Biochemist: The site on this Caudoviricetes peptidase is mostly helical, with leucines and isoleucines lying among acids and lysines. How does an antibody Fv cover the greasy parts while satisfying the charges beside them?

The target is: MRKLEIESLEELEAIFREKTVDMTDNIREGIEEAMKNKKKTAILFEIFMDGMDTSFEISLASKEWITALENCLKHYGEWEMSDEAIDTYLLIKELKSKKL

The starting Fv is: VH: QVQLPESGPRLVKPSETLSLTCSVSGESVNNDDYTWTWIRQHPGKGLEWIGNIFYIGYPSYSPSLKTRLTISIDTSKNQFYLRLNSATAADTAVYYCARLSQPYSRSPGYDPGMDVWGQGTTVTVSS VL: DIVMTQSPLSLPVTPGEPASISCRSSQSLLNKRGYNLLDWYLQKPGQSPQLLIYLASNRASGVPDRFSGSGSGTYFTLKISRVEAEDVGVYYCMQSGKFLHTFGQGTKVEIK

Modelled complex:
Amino acid sequence: MRKLEIESLEELEAIFREKTVDMTDNIREGIEEAMKNKKKTAILFEIFMDGMDTSFEISLASKEWITALENCLKHYGEWEMSDEAIDTYLLIKELKSKKL
Amino acid sequence: QVQLPESGPRLVKPSETLSLTCSVSGESVNNDDYTWTWIRQHPGKGLEWIGNIFYIGYPSYSPSLKTRLTISIDTSKNQFYLRLNSATAADTAVYYCARLSQPYSRSPGYDPGMDVWGQGTTVTVSS
Amino acid sequence: DIVMTQSPLSLPVTPGEPASISCRSSQSLLNKRGYNLLDWYLQKPGQSPQLLIYLASNRASGVPDRFSGSGSGTYFTLKISRVEAEDVGVYYCMQSGKFLHTFGQGTKVEIK
């Protein structure tokens, strides 16, 4: 789970729009960890916004995991990161075999 | 019983687009155990990989052809396609489609590699 | 790009004798999961190519046991223990990487 400190929601949207390797890795790894622990929700980020006493989480429910992993797979493919793409593909196959 | 017949025009004029269709039977092009592959062979020469389309519709292209090449898939027709823009005589070849099974597939009974090939179709690019 | 180099390019054989073809890659084909991403194909005269060996050493379905593959990393060998007349054709190695593939130049096997 990655902790993010932001000044505004616009900054948060910009961070996700960049589609970096680190962001893609965090999404894949967060889903993988949730699968290993048999959770129904993958917690990907904890968000701390300036001027707030609390944080909030960005999470994905299990019904969203295949779509999110397919996006990760497309990005790893575009970056020619074969090992990460294979890892992502195998997670997708595992999810599809379990019948949601 | 999976079959991959290639089809399309056998004669293409220079500068025009070379377009081929691979019709898949006995298997779905939407099966995520496979990628769908185009390969060509110039007269008297060896095999040259052209590109793949991955199960989610994402293509991979040979670097030498990438700027002219489009591979696409139509799941409703169970077909995948090759388009090669700006054809030249150097594109004269036998074109094959093939099914590539992943070495990491969880489906039992499938061999990794290109285990099914079409019969090939000859395309001549000539003025 | 990974360059695949086959040797020899032409291999005249006598039926009943062994044959050996080598394939060398410019980079290791062994991935972090322990697979050697190297396949062998045979194209018989007038036919489409057919898969013989996948992941360096595994025979595809229906391939006779006289064919065997070995090697790891950057150097691979296909052996035919006793060549038969039906084994003539052009043999290709291919690096079977997930997104990009490269064939060797081919080895033409023919009867002396």

Structural biologist: We can follow that through substitutions, comparing each trial with the reference, the best design so far. All structures and outcomes here are predictions, with no measured affinities behind them. Binder residues carry VH or VL, the others are the target's, and numbering runs sequentially along each chain.

Biochemist: Trial 1 is VH Ile56Tyr. What does the isoleucine touch?

Structural biologist: It rests against target Glu70, Leu73 and Lys74. The predicted effect is negative. The variant cannot be placed reliably, so I can only infer that the larger ring is hard to accommodate in this particular Fv.

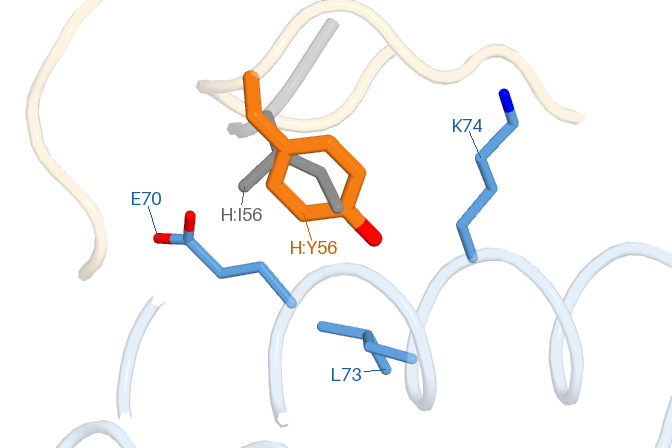
VH Ile56Tyr, with the old side chain gray, the new one orange, and target Glu70, Leu73 and Lys74 blue. Only one of the repeated predictions is pictured each time, with dashes for its possible hydrogen bonds; some don't hold up in repeat predictions, and the text doesn't count them.

Biochemist: What about trial 2, VH Phe54Tyr with VH Arg106Lys?

Structural biologist: The phenylalanine lies on Leu73, while the arginine grazes Leu90 and Glu94. Together they have a negative predicted effect, and the binding geometry is uncertain. A hydroxyl beside leucine may be costly to bury, but either substitution could be responsible.

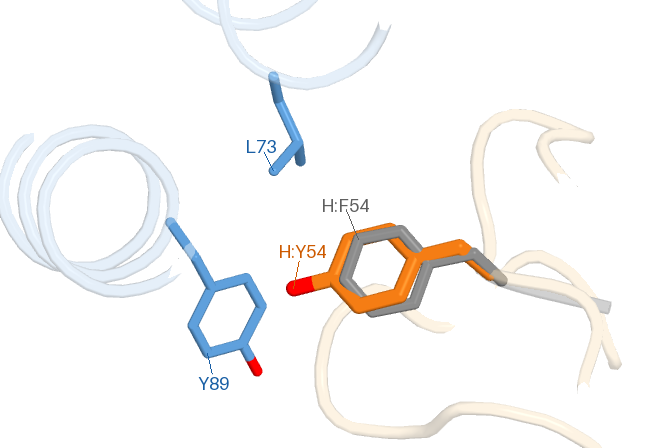
VH Phe54Tyr beside target Leu73 and Tyr89.

Biochemist: Trial 3 combines VH Ser105Phe and VL Asn31Lys. Are those contact positions?

Structural biologist: Hardly. The serine has no lasting partner, and the asparagine only brushes Asp83 and Ile86. The predicted effect is negative, with no dependable complex to inspect. Both replacements are larger, so crowding is possible.

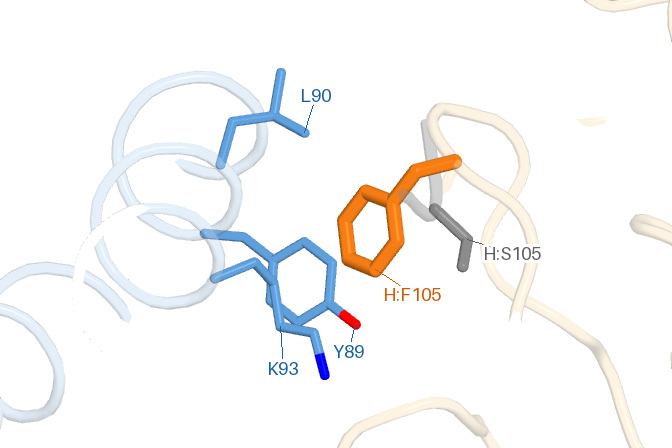
VH Ser105Phe with target Tyr89, Leu90 and Lys93.

Biochemist: And VH Tyr58Arg with VH Ser105Asp, in trial 4?

Structural biologist: The tyrosine covers Gly77 and Glu78, while the serine is unengaged. This pair comes out negative in the prediction, and its contacts are unresolved. Glycine leaves helix backbone exposed for a flat ring to lie on, which arginine may do less well, though the aspartate could also contribute.

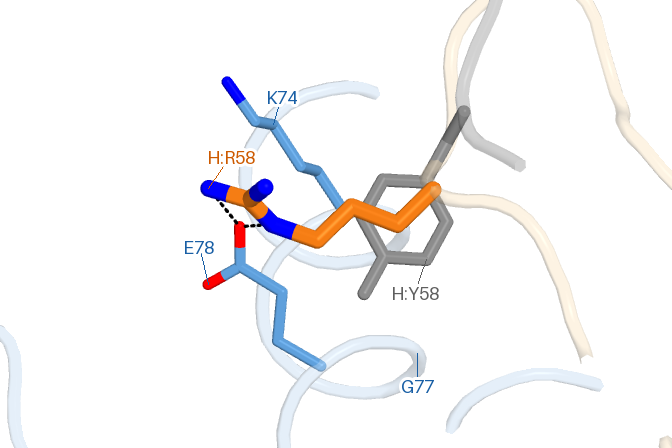
VH Tyr58Arg near target Lys74, Gly77 and Glu78.

Biochemist: Trial 5 makes VH Tyr55Asp and VH Arg106Val. What do they replace?

Structural biologist: Light contacts, from the tyrosine to Glu70, Leu73, Tyr89, Ile92 and Lys96, and from the arginine to Leu90 and Glu94. The effect is predicted to be negative. No trustworthy arrangement emerges, but both substitutions make the binder more acidic near target glutamates, which might be unfavorable.

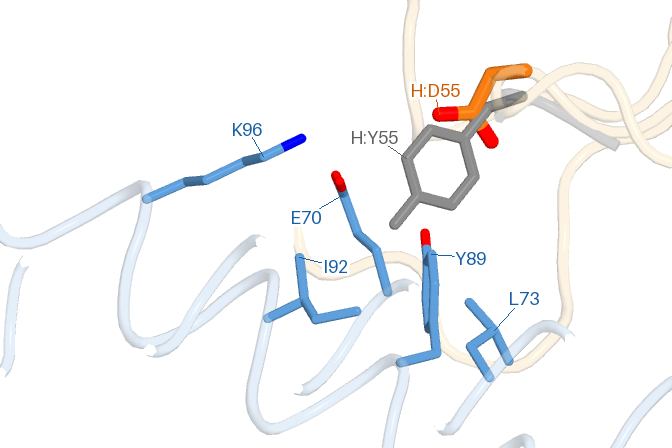
VH Tyr55Asp laid onto the reference pose, with target Glu70, Leu73, Tyr89, Ile92 and Lys96.

Biochemist: How does trial 6 fare, with VH Asp32Tyr and VH Arg106Lys?

Structural biologist: The aspartate forms salt bridges with Lys93 and Lys96 and a backbone hydrogen bond with Tyr89, whereas the arginine is peripheral. The predicted effect is negative, leaving the placement in doubt. A bulky ring may suit those lysines poorly, although its role is not isolated.

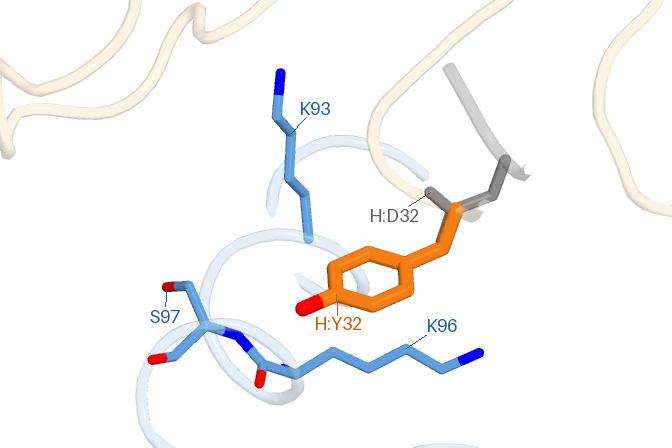
VH Asp32Tyr with target Lys93, Lys96 and Ser97.

Biochemist: Trial 7 changes the neighbor alone, VH Asp33Phe.

Structural biologist: That aspartate pairs with Lys93, and replacing it has a negative predicted effect. Where the ring settles is unclear, but it probably leaves the lysine's charge less well compensated.

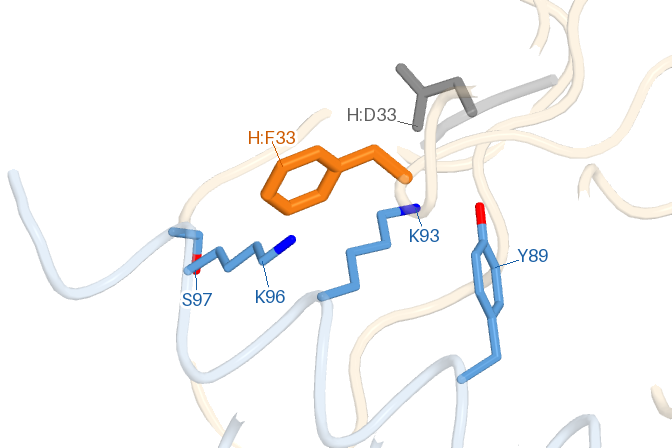
VH Asp33Phe among target Tyr89, Lys93, Lys96 and Ser97.

Biochemist: What happens with VH Arg106Asn and VL Asn31Asp in trial 8?

Structural biologist: The arginine skims Leu90 and Glu94, and the asparagine skims Asp83 and Ile86. The predicted effect is about neutral, so the starting design remains the reference. Neither new residue holds a contact, and VL Arg33 loses its salt bridge to Asp87. The contacts do not explain why that loss is tolerated.

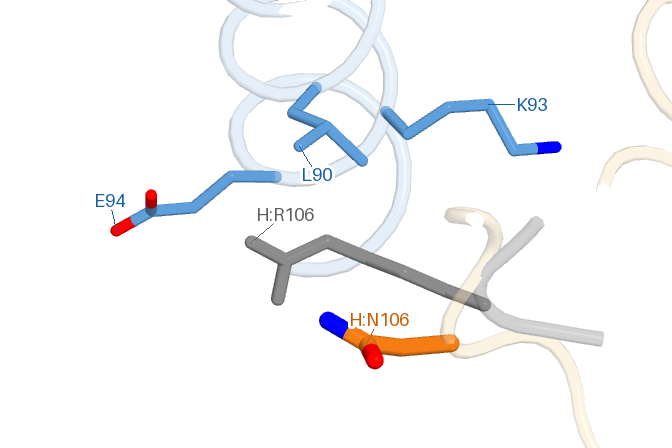
VH Arg106Asn near target Leu90, Lys93 and Glu94.

Biochemist: Trial 9 changes two tyrosines, through VH Tyr58Phe and VH Tyr104Ala.

Structural biologist: The first sits over Gly77 and Glu78, the second against Ile86 and Leu90. Here the predicted effect is negative, without a convincing bound structure. Alanine would cover much less hydrophobic surface, but the hydroxyl missing from VH position 58 may matter too.

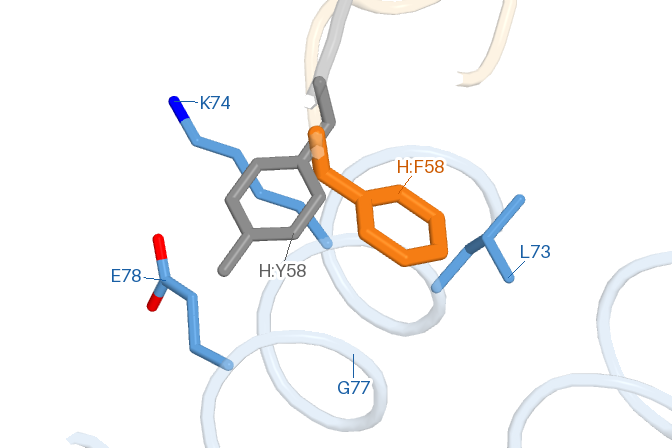
VH Tyr58Phe with target Leu73, Lys74, Gly77 and Glu78.

Biochemist: And trial 10, VL Lys32Leu?

Structural biologist: The lysine leans on Asp83 and forms a salt bridge with Asp87. Leucine gives a negative predicted effect. Its contacts cannot be assigned, but a hydrocarbon offers carboxylates neither charge nor hydrogen bonds, which is the likely cost.

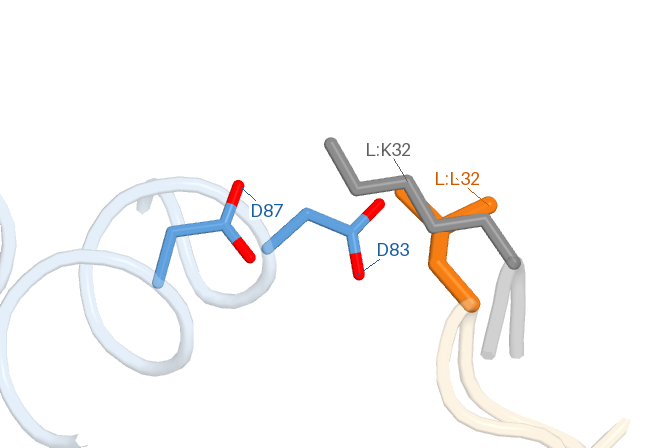
VL Lys32Leu beside target Asp83 and Asp87.

Biochemist: Trial 11 is VH Asp32Gln. How does an amide compare?

Structural biologist: The aspartate engages Tyr89, Lys93 and Lys96, and the predicted effect of exchanging it is negative. The complex is poorly defined. Glutamine is longer and uncharged, so it may give up the salt bridges without fitting well enough to compensate.

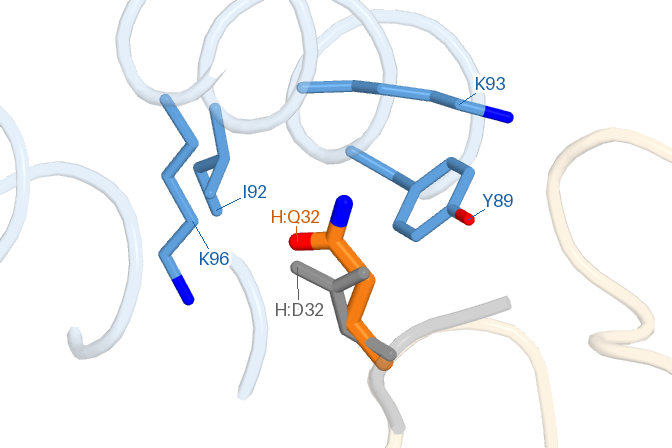
VH Asp32Gln with target Tyr89, Ile92, Lys93 and Lys96.

Biochemist: Trial 12 pairs VH Ile56Tyr with VL Lys32His. What follows?

Structural biologist: The isoleucine contacts Glu70, Leu73 and Lys74, and the lysine contacts Asp83 and Asp87. The predicted effect is positive, and both substitutions enter the reference. VH Tyr56 lies against Leu73 and Lys74, while VL His32 hydrogen-bonds to both aspartates and nestles against them and Ile86.

The tyrosine alone was unfavorable in trial 1, so adding histidine makes the difference, perhaps because its ring combines polar bonding with a surface for packing. Whether it would help without the tyrosine is untested.

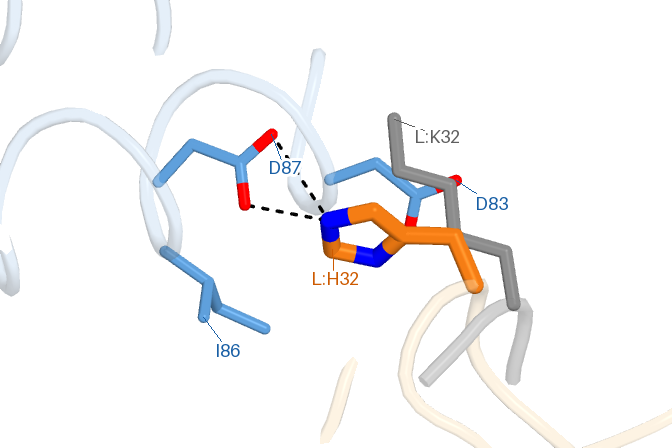
VL Lys32His with target Asp83, Ile86 and Asp87.

Biochemist: From that reference, what does VH Asp32Ser do in trial 13?

Structural biologist: The aspartate still bridges Lys93 and Lys96 and keeps its backbone bond with Tyr89. The predicted effect is strongly negative, and the Fv has no well-defined position. Presumably nothing in this sequence makes up for the lost charge pairing.

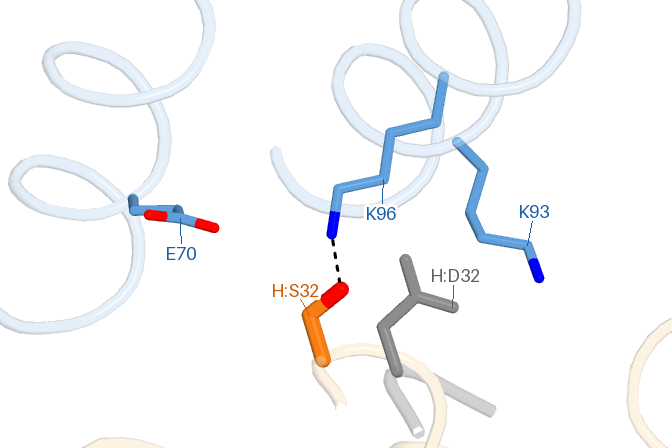
VH Asp32Ser with target Glu70, Lys93 and Lys96.

Biochemist: Trial 14 brings VH Asp32Met together with VL Arg33Trp.

Structural biologist: The aspartate holds those same partners, and the arginine pairs with Asp87 while lying along Leu90. A large negative effect is predicted. There is no reliable geometry, but placing hydrophobic groups at two charged patches could leave target charges unsatisfied. Their shares cannot be separated.

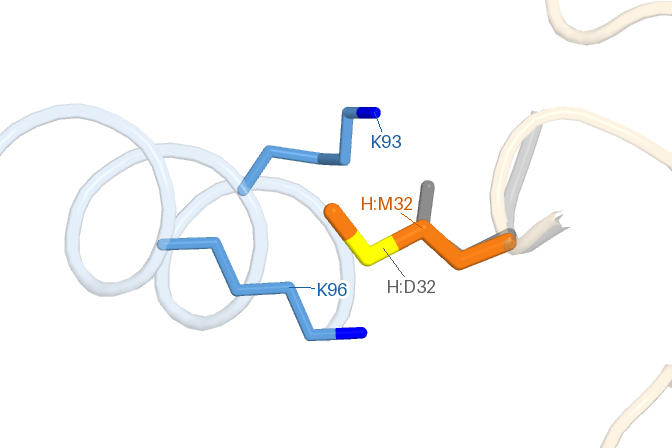
VH Asp32Met superimposed on the reference pose, with target Lys93 and Lys96.

Biochemist: What about trial 15, VH Asp32Ser with VH Pro59Val?

Structural biologist: The aspartate again starts with Tyr89, Lys93 and Lys96, and the proline has no persistent target contact. The predicted effect is positive, so both are carried forward. VH Ser32 keeps the backbone bond with Tyr89 and hydrogen-bonds to Lys96. VH Val59 finds no steady partner, but nearby VH Tyr56 gains packing against Glu70 and a backbone hydrogen bond with Lys74, and VH Tyr58 bonds to the backbone of Gly77.

Only the valine separates this from trial 13. Removing proline's backbone constraint may let CDR-H2 settle more closely against the helix.

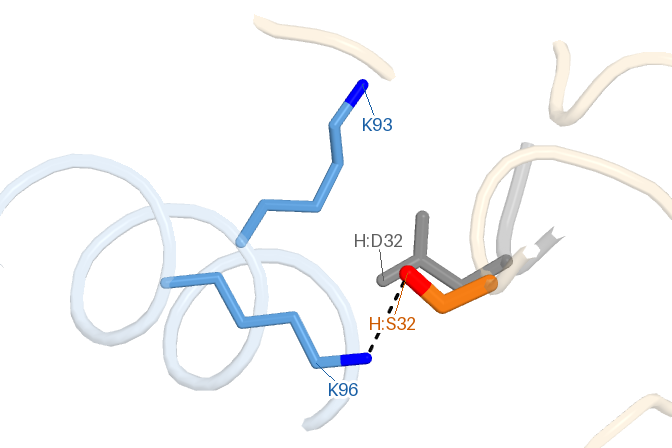
VH Asp32Ser beside target Lys93 and Lys96.

Biochemist: Trial 16 is VH Ser105Phe alone. Where is the serine now?

Structural biologist: Just within reach of Leu90 and Lys93. The substitution's predicted effect is strongly negative. The new contacts are uncertain, but a lack of room for the ring would fit both this result and trial 3.

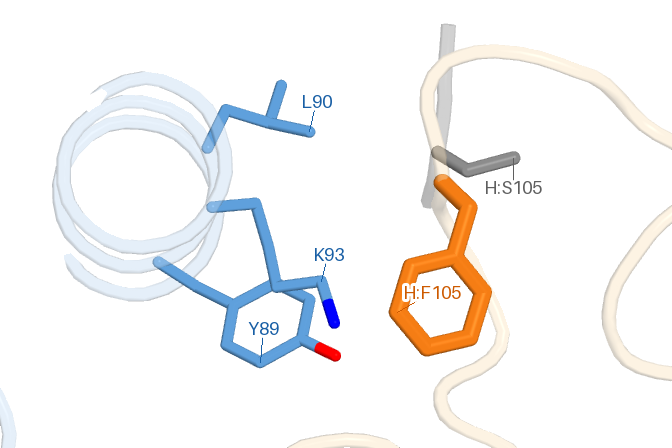
VH Ser105Phe near target Tyr89, Leu90 and Lys93.

Biochemist: And trial 17, VH Tyr56Phe with VL Phe99Ile?

Structural biologist: The tyrosine covers Glu70, Leu73 and Lys74, with a backbone bond to that lysine. The phenylalanine spans Tyr76, Gly77, Ser82 and Ala85. For the pair, the predicted effect is sharply negative, and no credible placement results. Isoleucine may fail to fill a broad hollow lined partly by small residues, or the lost hydroxyl may be responsible.

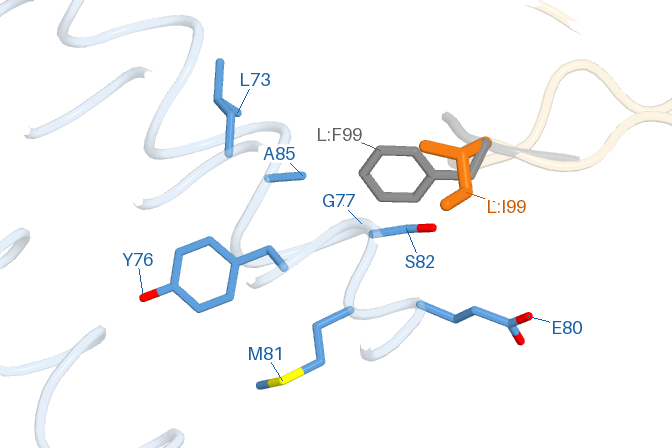
VL Phe99Ile overlaid on the reference pose, with target residues including Tyr76, Gly77, Ser82 and Ala85.

Biochemist: How does VL Lys98Pro fare in trial 18?

Structural biologist: This CDR-L3 lysine rests on Ser82 and Ala85 without forming a salt bridge. The predicted effect is positive, and proline joins the reference. It touches Ser82 and Ile86, while VL Phe99 gives up its contact with Ser82. A compact nonpolar ring plausibly suits Ile86, and it may also steady the loop.

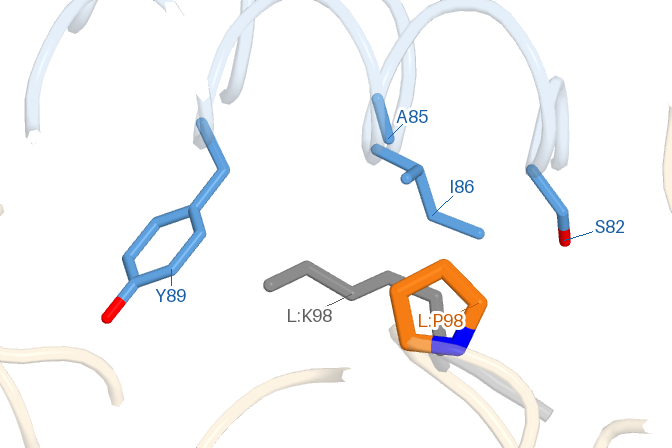
VL Lys98Pro with target Ser82, Ala85, Ile86 and Tyr89.

Biochemist: Which design is best overall?

Structural biologist: The one carrying VH Asp32Ser, VH Ile56Tyr, VH Pro59Val, VL Lys32His and VL Lys98Pro. Against the start, their combined predicted effect is strongly positive, although confidence in the modelled interface is only moderate.

Its sequence is: VH: QVQLPESGPRLVKPSETLSLTCSVSGESVNNSDYTWTWIRQHPGKGLEWIGNIFYYGYVSYSPSLKTRLTISIDTSKNQFYLRLNSATAADTAVYYCARLSQPYSRSPGYDPGMDVWGQGTTVTVSS VL: DIVMTQSPLSLPVTPGEPASISCRSSQSLLNHRGYNLLDWYLQKPGQSPQLLIYLASNRASGVPDRFSGSGSGTYFTLKISRVEAEDVGVYYCMQSGPFLHTFGQGTKVEIK

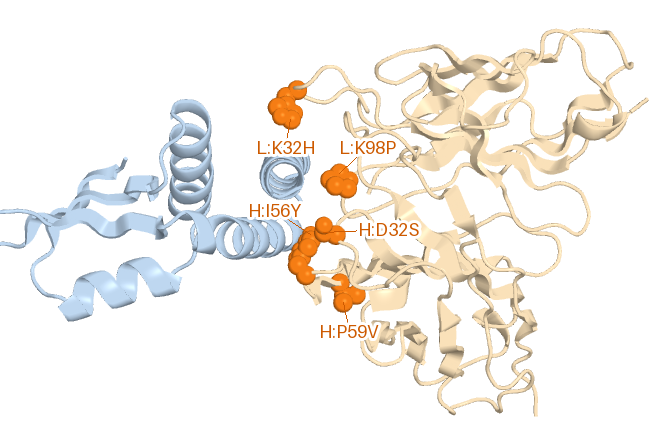
The whole final complex, with the target pale blue, the binder pale orange and side chains that differ from the start as orange spheres.

Biochemist: So what does this target want from a binder?

Structural biologist: The predictions favor aromatic cover from Glu70 to Glu78, where VH Tyr55, VH Tyr56 and VH Tyr58 combine packing with hydrogen bonds and VL Phe99 reaches across to Ala85. At Asp83 and Asp87 they favor hydrogen-bond donors or positive charge, supplied by VL His32 and VL Arg33, with compact VL Pro98 beside Ile86. Facing Lys93 and Lys96, they favor a short polar residue at VH position 32: aspartate, or serine when VH Val59 accompanies it.

They disfavor hydrophobic replacements opposite the charged patches, as at VH Asp33 or VL position 32, and a bulky ring in place of VH Ser105. They also caution against separating substitutions that work in combination, since VH Tyr56 and VH Ser32 are each unfavorable when introduced alone, yet both belong to the best predicted design.